Side-chain changes in a nanobody against an Arcanobacterium S4 domain protein

The target, an RNA-binding S4 domain-containing protein from Arcanobacterium: MEECALRLPVKLGQFLKIVNWAESGGEARALIQSGAVEVNGAPEIRHSHQLQEGDVVALKAENGMPAAAIDTYRLVAQ

The starting nanobody, numbered sequentially along its chain: EVQLVESGGGLVQAGGSLRLSCAASGSISSIDVMGWYRQAPGKQRVVVASITDDGNTNYSNSVKGRFTISRDNAKNTVYLQMNSLKPEDTAVYYCWLTDDRGNDYWGQGTQVTVSS

The predicted pose of the binder on its target:
Amino acid sequence: MEECALRLPVKLGQFLKIVNWAESGGEARALIQSGAVEVNGAPEIRHSHQLQEGDVVALKAENGMPAAAIDTYRLVAQ
Amino acid sequence: EVQLVESGGGLVQAGGSLRLSCAASGSISSIDVMGWYRQAPGKQRVVVASITDDGNTNYSNSVKGRFTISRDNAKNTVYLQMNSLKPEDTAVYYCWLTDDRGNDYWGQGTQVTVSS
């Protein structure tokens, strides 16, 4: 599992931009609200959800496309 | 209403440097992310760099090691120090922010032109 070292806590919406899963706040919010993002194995729909050290964040397949490789990070404190 | 005012663009020779600044003003809720996009002629606008309120940064691979983003939270201002500029960096650079509700705001852009 790939690790992501960053200053913690961070909001889920901020995290998506830090790791280039989204390029804007609107894109991040749309991905999160659609259930495409899981935190510790469960969908998280709140873009303001705060992530802590040890959290596992996964991106699921994109809407309207065949299933794509899932990307996953475990958060570690810098 | 949030307003973003960019400055610092211009013409520079390859290998040179520029520093962009962008001040956010108006009815500002908490700012989660500030950063810079750029759009080269005939291309889509792409992210260059971003910084969170706590100092987490992200850079596109094309600018890593050459550009440095920073912010002054007291002034709601973001900076982009651009070193070792290449002709490929020629673009309109847009200041951008996302507030704590996920709303995005863009500035009007500043032209950066890098001559060979």

The site spans the target's helical residues Gln14, Lys17, Ile18, Gly25, Gly26 and Arg29, along with strand residue Leu6 and nearby loops. The binder's CDR1 sits by Lys11, Gln14 and Lys17, CDR2 runs from Leu6 to Asn20, and CDR3 lies over Ser24 to Arg29. Framework residues reach the target's Glu23.

All structures and binding outcomes here come from prediction, with nothing measured at the bench. Each mutant is built on and compared with the template, the best design so far. Changed residues are always the binder's, and the partners they touch are the target's.

The first mutant, V33I, enlarges a CDR1 valine that packs on Lys17. Predicted affinity decreases. Ile33 still touches Lys17, but the binder's Val47 loses Glu23, so the extra carbon may nudge the framework away.

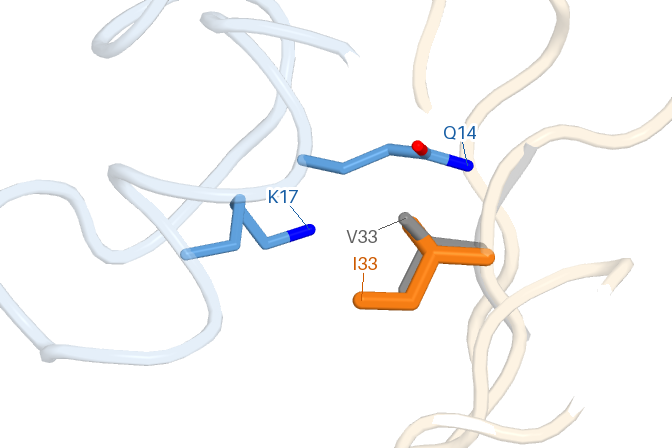
V33I beside target Gln14 and Lys17, with the old side chain gray, the new one orange and target residues blue. These views use one predicted model apiece and draw its polar contacts as dashes; some don't hold up in repeat predictions, and the text doesn't count them.

N58F and D100I come together. Asn58 in CDR2 packs on Ile18 and hydrogen-bonds to Asn20, while Asp100 in CDR3 only grazes Lys11 and His47. The pair is predicted to be strongly deleterious. No reliable binding mode emerges, and the blame cannot be divided from this mutant.

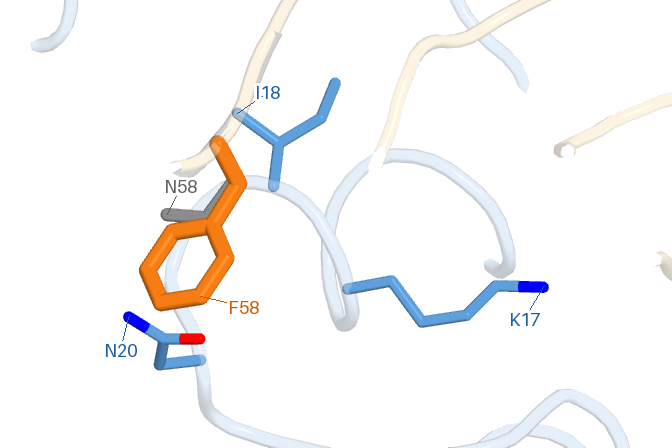
N58F overlaid on the template's pose, near target Lys17, Ile18 and Asn20.

T52S and N56Y both alter CDR2. Thr52 rests on Gln14 and Ile18; Asn56 lies against Leu6, Arg7 and Ile18 and hydrogen-bonds to the Arg7 backbone. The mutant comes out far behind in the prediction, with its placement uncertain. Losing threonine's methyl or swapping a compact amide for a ring could each spoil the fit around Ile18.

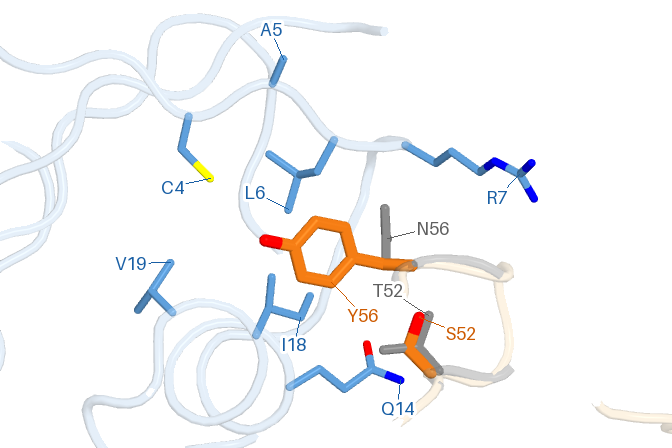
T52S and N56Y overlaid on the template's pose, near target Leu6, Arg7, Gln14 and Ile18.

In CDR3, T98E and D104N replace two residues that hydrogen-bond to the target backbone, Thr98 at Gly25 and Asp104 at Gly25 and Gly26. Predicted affinity falls steeply, and the complex cannot be modelled with confidence. Glutamate may be too long here, or asparagine a poorer acceptor for the backbone NH groups at a helix start.

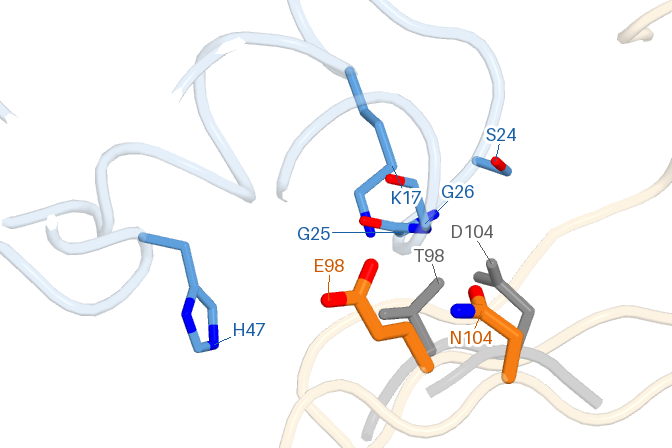
T98E and D104N overlaid on the template's pose, near target Ser24, Gly25 and Gly26.

D54V changes a CDR2 aspartate whose only contact is a hydrogen bond from its backbone to Arg7. Predicted affinity rises sharply, and this mutant becomes the template. Val54 keeps that bond and packs on Arg7 and Pro9, while the binder's Val33 gains Gln14. The aspartate formed no salt bridge, so a nonpolar group probably suits this surface better than a charge that is costly to strip of water.

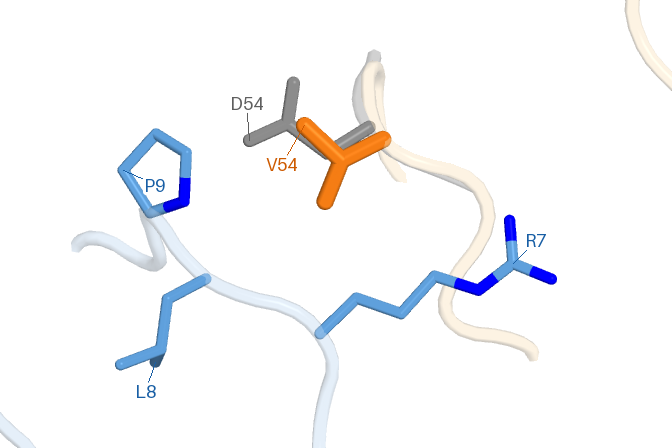
D54V beside target Arg7, Leu8 and Pro9.

T98Q replaces a threonine that now packs on Lys17 as well as Gly25, still bonding to the Gly25 backbone. The mutant is far inferior by the score and has no dependable pose. Glutamine can also donate hydrogen bonds, so the likely problem is fitting its longer chain so close to the target backbone.

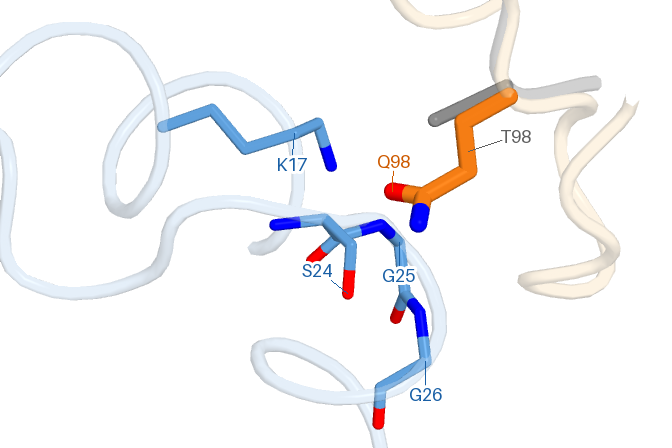
T98Q overlaid on the template's pose, near target Lys17 and Gly25.

D32F and R101F introduce two aromatic rings. Asp32 in CDR1 forms a salt bridge with Lys11 and a backbone bond to Gln14; Arg101 in CDR3 bonds through its backbone to Arg29 and His47. Predicted affinity drops heavily, and the model finds no convincing arrangement. Removing the salt bridge is a plausible cause, though neither change is tested alone.

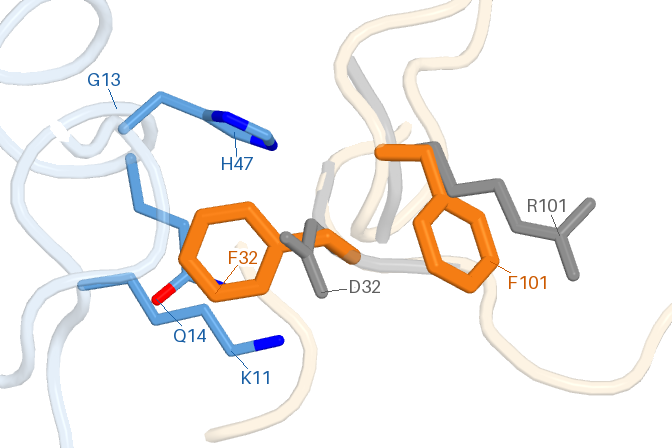
D32F and R101F overlaid on the template's pose, near target Lys11, Gln14 and His47.

T52D puts a charge where threonine touches Gln14 and Ile18, and R101G removes the side chain from the residue bonded to Arg29 and His47. Together they are predicted to be highly deleterious. Asp52 retains only Ile18, Gly101 only Arg29, and the binder's Asp32 stops packing on Lys11. A carboxylate against isoleucine and a floppier CDR3 could both contribute.

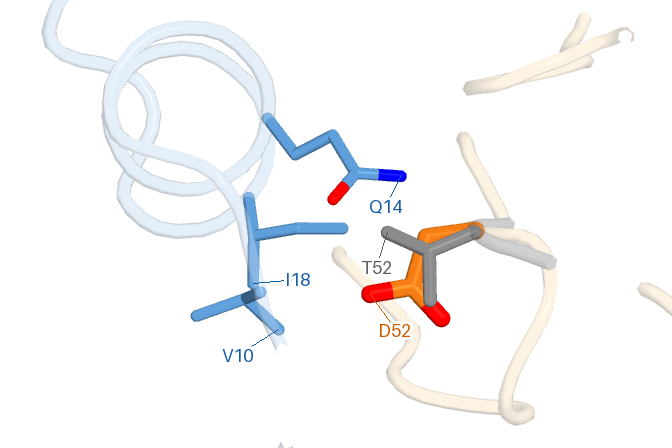
T52D beside target Val10, Gln14 and Ile18.

D100E and R101K preserve the charges of two residues that bond through their backbones, Asp100 to His47 and Arg101 to Arg29 and His47. The mutant is predicted to be neutral, so the template stays. All these bonds persist, as expected when the main chain makes them.

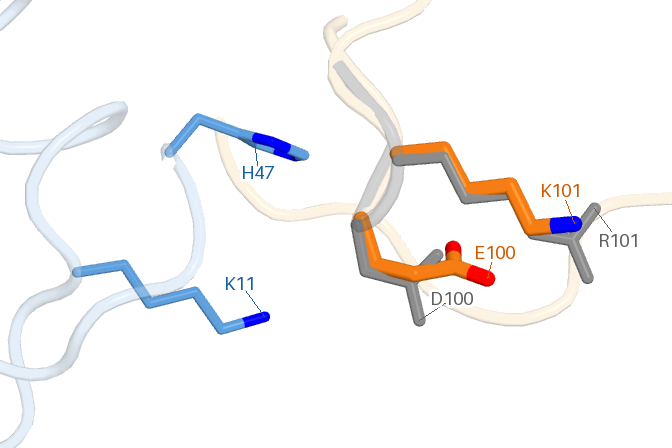
D100E and R101K near target Lys11 and His47.

T57I alters a CDR2 residue that just brushes Ile18, and D100Y puts a ring on the residue bonded to His47. Predicted affinity is essentially unchanged, and neither is kept. Ile57 finds no lasting partner, Tyr100 only skims Lys11 and His47, and CDR1 contacts rearrange. Both side chains seem too peripheral for added bulk to help.

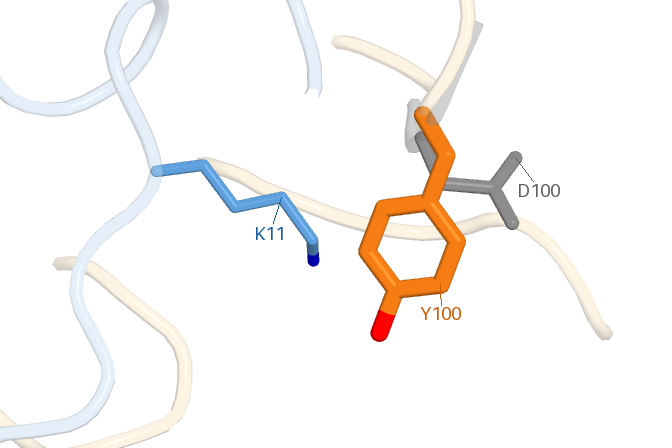
D100Y near target Lys11.

N58F now appears alone, replacing the asparagine that touches Ile18 and bonds to Asn20. It comes out far behind in the prediction, without a trustworthy pose. In this template, the ring apparently cannot make up for the lost amide.

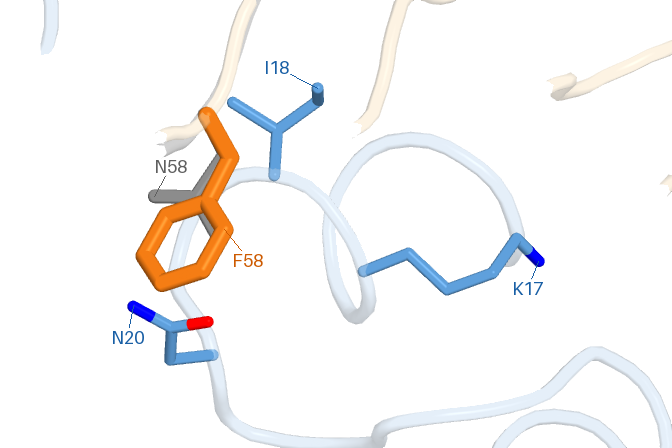
N58F overlaid on the template's pose, with target Lys17, Ile18 and Asn20.

D100S removes the charge from the residue whose backbone bonds to His47. The mutant is level with the template by the score and is not adopted. Ser100 keeps the bond, suggesting that the acid contributes little.

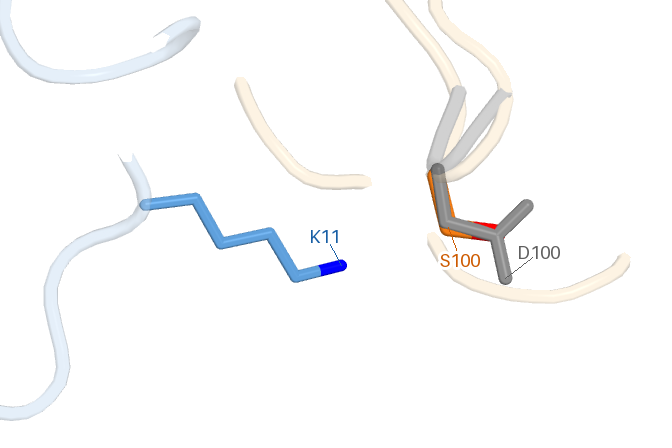
D100S near target Lys11.

T98D replaces the threonine against Lys17 and Gly25, while G102T adds a side chain to a CDR3 glycine whose backbone bonds to Arg29. Predicted affinity decreases greatly. Asp98 gains a salt bridge with Lys17 but loses the Gly25 hydrogen bond. Thr102 touches Gly25 and His47 and bonds to Arg29, while the binder's Arg101 loses His47 and Thr52 loses Gln14. The new contacts may not repay the cost of burying polar groups.

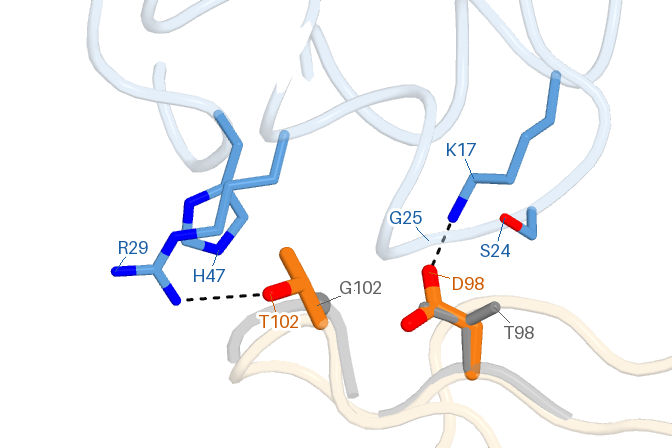
T98D and G102T among target Lys17, Gly25, Arg29 and His47.

T98A trims the threonine bonded to Gly25, and D100K reverses the charge of the residue bonded to His47. The mutant is much inferior by the score, and its docking is unresolved. Alanine lacks the hydroxyl, and lysine may be repelled by the target's Lys11; either could matter.

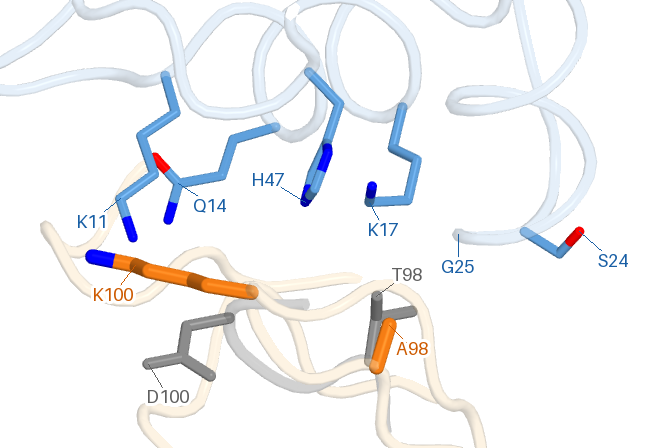
T98A and D100K overlaid on the template's pose, near target Lys11, Gly25 and His47.

V54S exchanges the valine on Arg7 and Pro9 for a polar residue, and G102K replaces the glycine bonded to Arg29. Predicted affinity falls a long way. Ser54 keeps only the backbone bond. Lys102 packs on Gly25, Arg29 and His47 but loses its hydrogen bond, and several contacts shift elsewhere. Lost packing at 54 and a positive charge beside Arg29 are both possible causes.

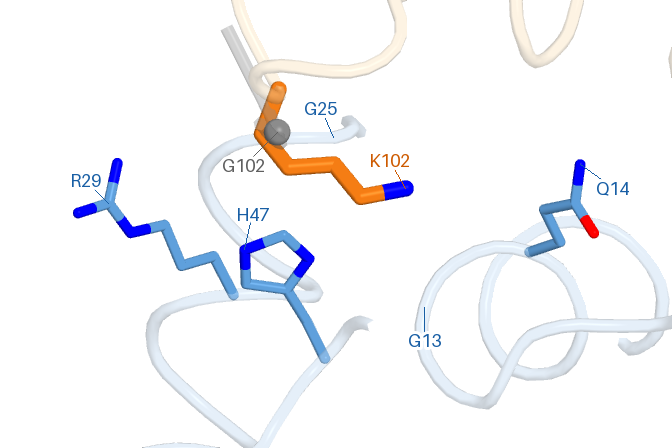
G102K among target Gly25, Arg29 and His47.

V54A shortens that same valine on Arg7 and Pro9. The change is predicted to be neutral, and valine stays. Ala54 still packs on Arg7 but loses Pro9 and the backbone bond. The earlier gain therefore probably owes more to trading aspartate for a small nonpolar residue than to reaching Pro9.

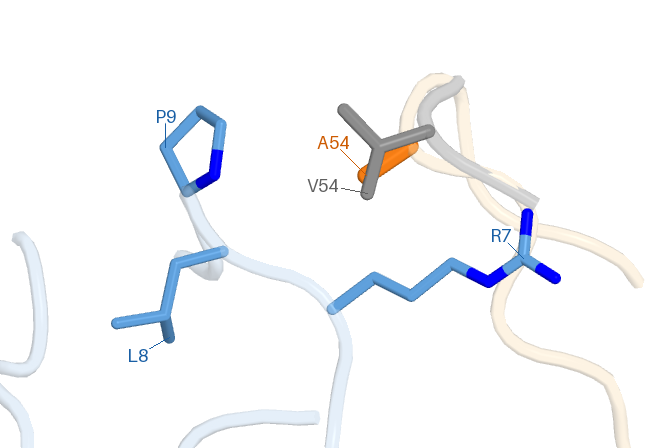
V54A beside target Arg7, Leu8 and Pro9.

N56V removes the amide that bonds to the Arg7 backbone and lies against Leu6 and Ile18. It is predicted to be severely deleterious. The binder shifts, leaving Val56 on Arg7 and Leu8; the binder's Val33 loses Lys17 and Tyr37 loses its bond to Glu23. Despite new hydrogen bonds elsewhere, the result suggests that asparagine holds CDR2 in register.

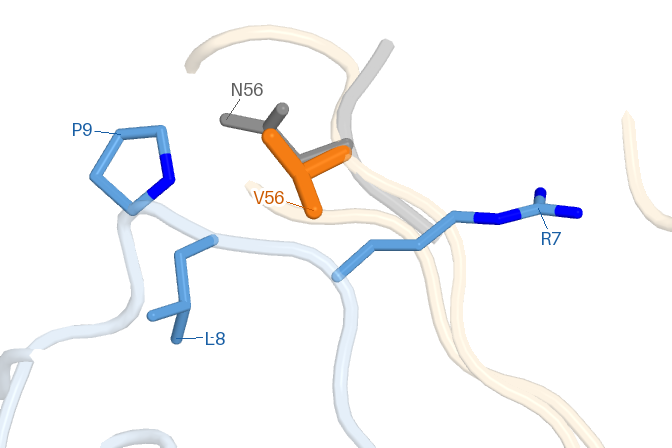
N56V near target Arg7, Leu8 and Pro9, with the old binder overlaid on the new pose.

N58F is paired with G102L, replacing the asparagine at Ile18 and Asn20 and the glycine bonded to Arg29. The mutant comes out ahead in the prediction and becomes the template. Phe58 packs on Ile18 and Asn20. Leu102 nestles among Gly13, Gly25, Ala28, Arg29 and His47, keeps the Arg29 bond and adds a main-chain bond with Gly26. The binder's Tyr37 gains a bond to Lys17, while Thr98 loses its bond to Gly25. Since N58F alone fares badly on the same template, leucine filling a hollow probably drives the gain, although G102L is never tested alone.

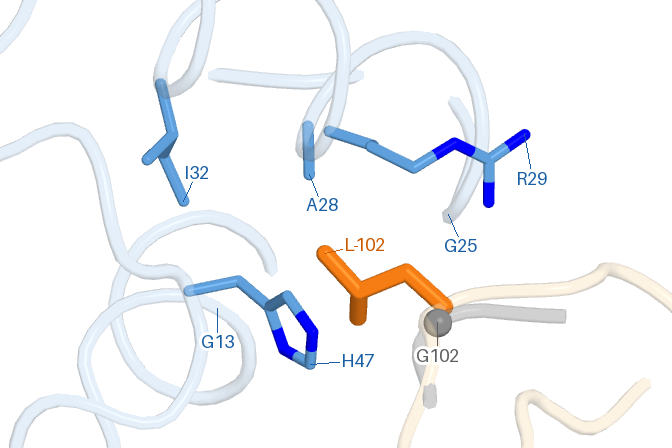
G102L among target Gly13, Gly25, Ala28, Arg29 and His47.

The best design carries D54V, N58F and G102L, has a confidently modelled interface, and is predicted to bind far better than the start: EVQLVESGGGLVQAGGSLRLSCAASGSISSIDVMGWYRQAPGKQRVVVASITDVGNTFYSNSVKGRFTISRDNAKNTVYLQMNSLKPEDTAVYYCWLTDDRLNDYWGQGTQVTVSS

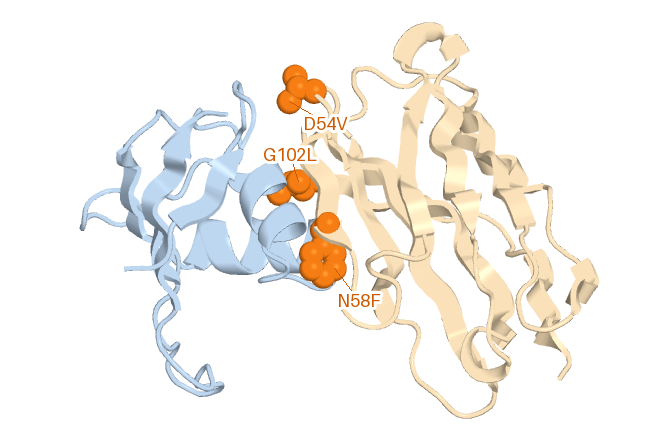
The final complex, with the target pale blue, the binder pale orange and side chains that differ from the start as orange spheres.

For this target, the predictions favor nonpolar side chains at two binder positions: a small one at 54 against Arg7, and leucine at 102 in the hollow by Gly25, Ala28 and Arg29. Threonine and lysine at 102 appear only in poorly performing pairs. Phe58 is supported only alongside Leu102.

They also favor keeping compact polar residues where the binder meets the target backbone. Asn56 and Thr98 have the clearest support, since single changes at each are very costly, although Thr98 no longer bonds to Gly25 in the final model. Asp104 at Gly25 and Gly26, Asp32 at Lys11 and Thr52 at Gln14 and Ile18 also look worth keeping, on evidence from paired changes only. Valine is preferred to isoleucine at 33, against Lys17.

Positions 57 and 100 tolerate some variety without gain, and 101 accepts lysine. The predictions argue against aspartate at 54, longer side chains at 98, losing the amide at 56, and assuming that a new salt bridge will improve binding.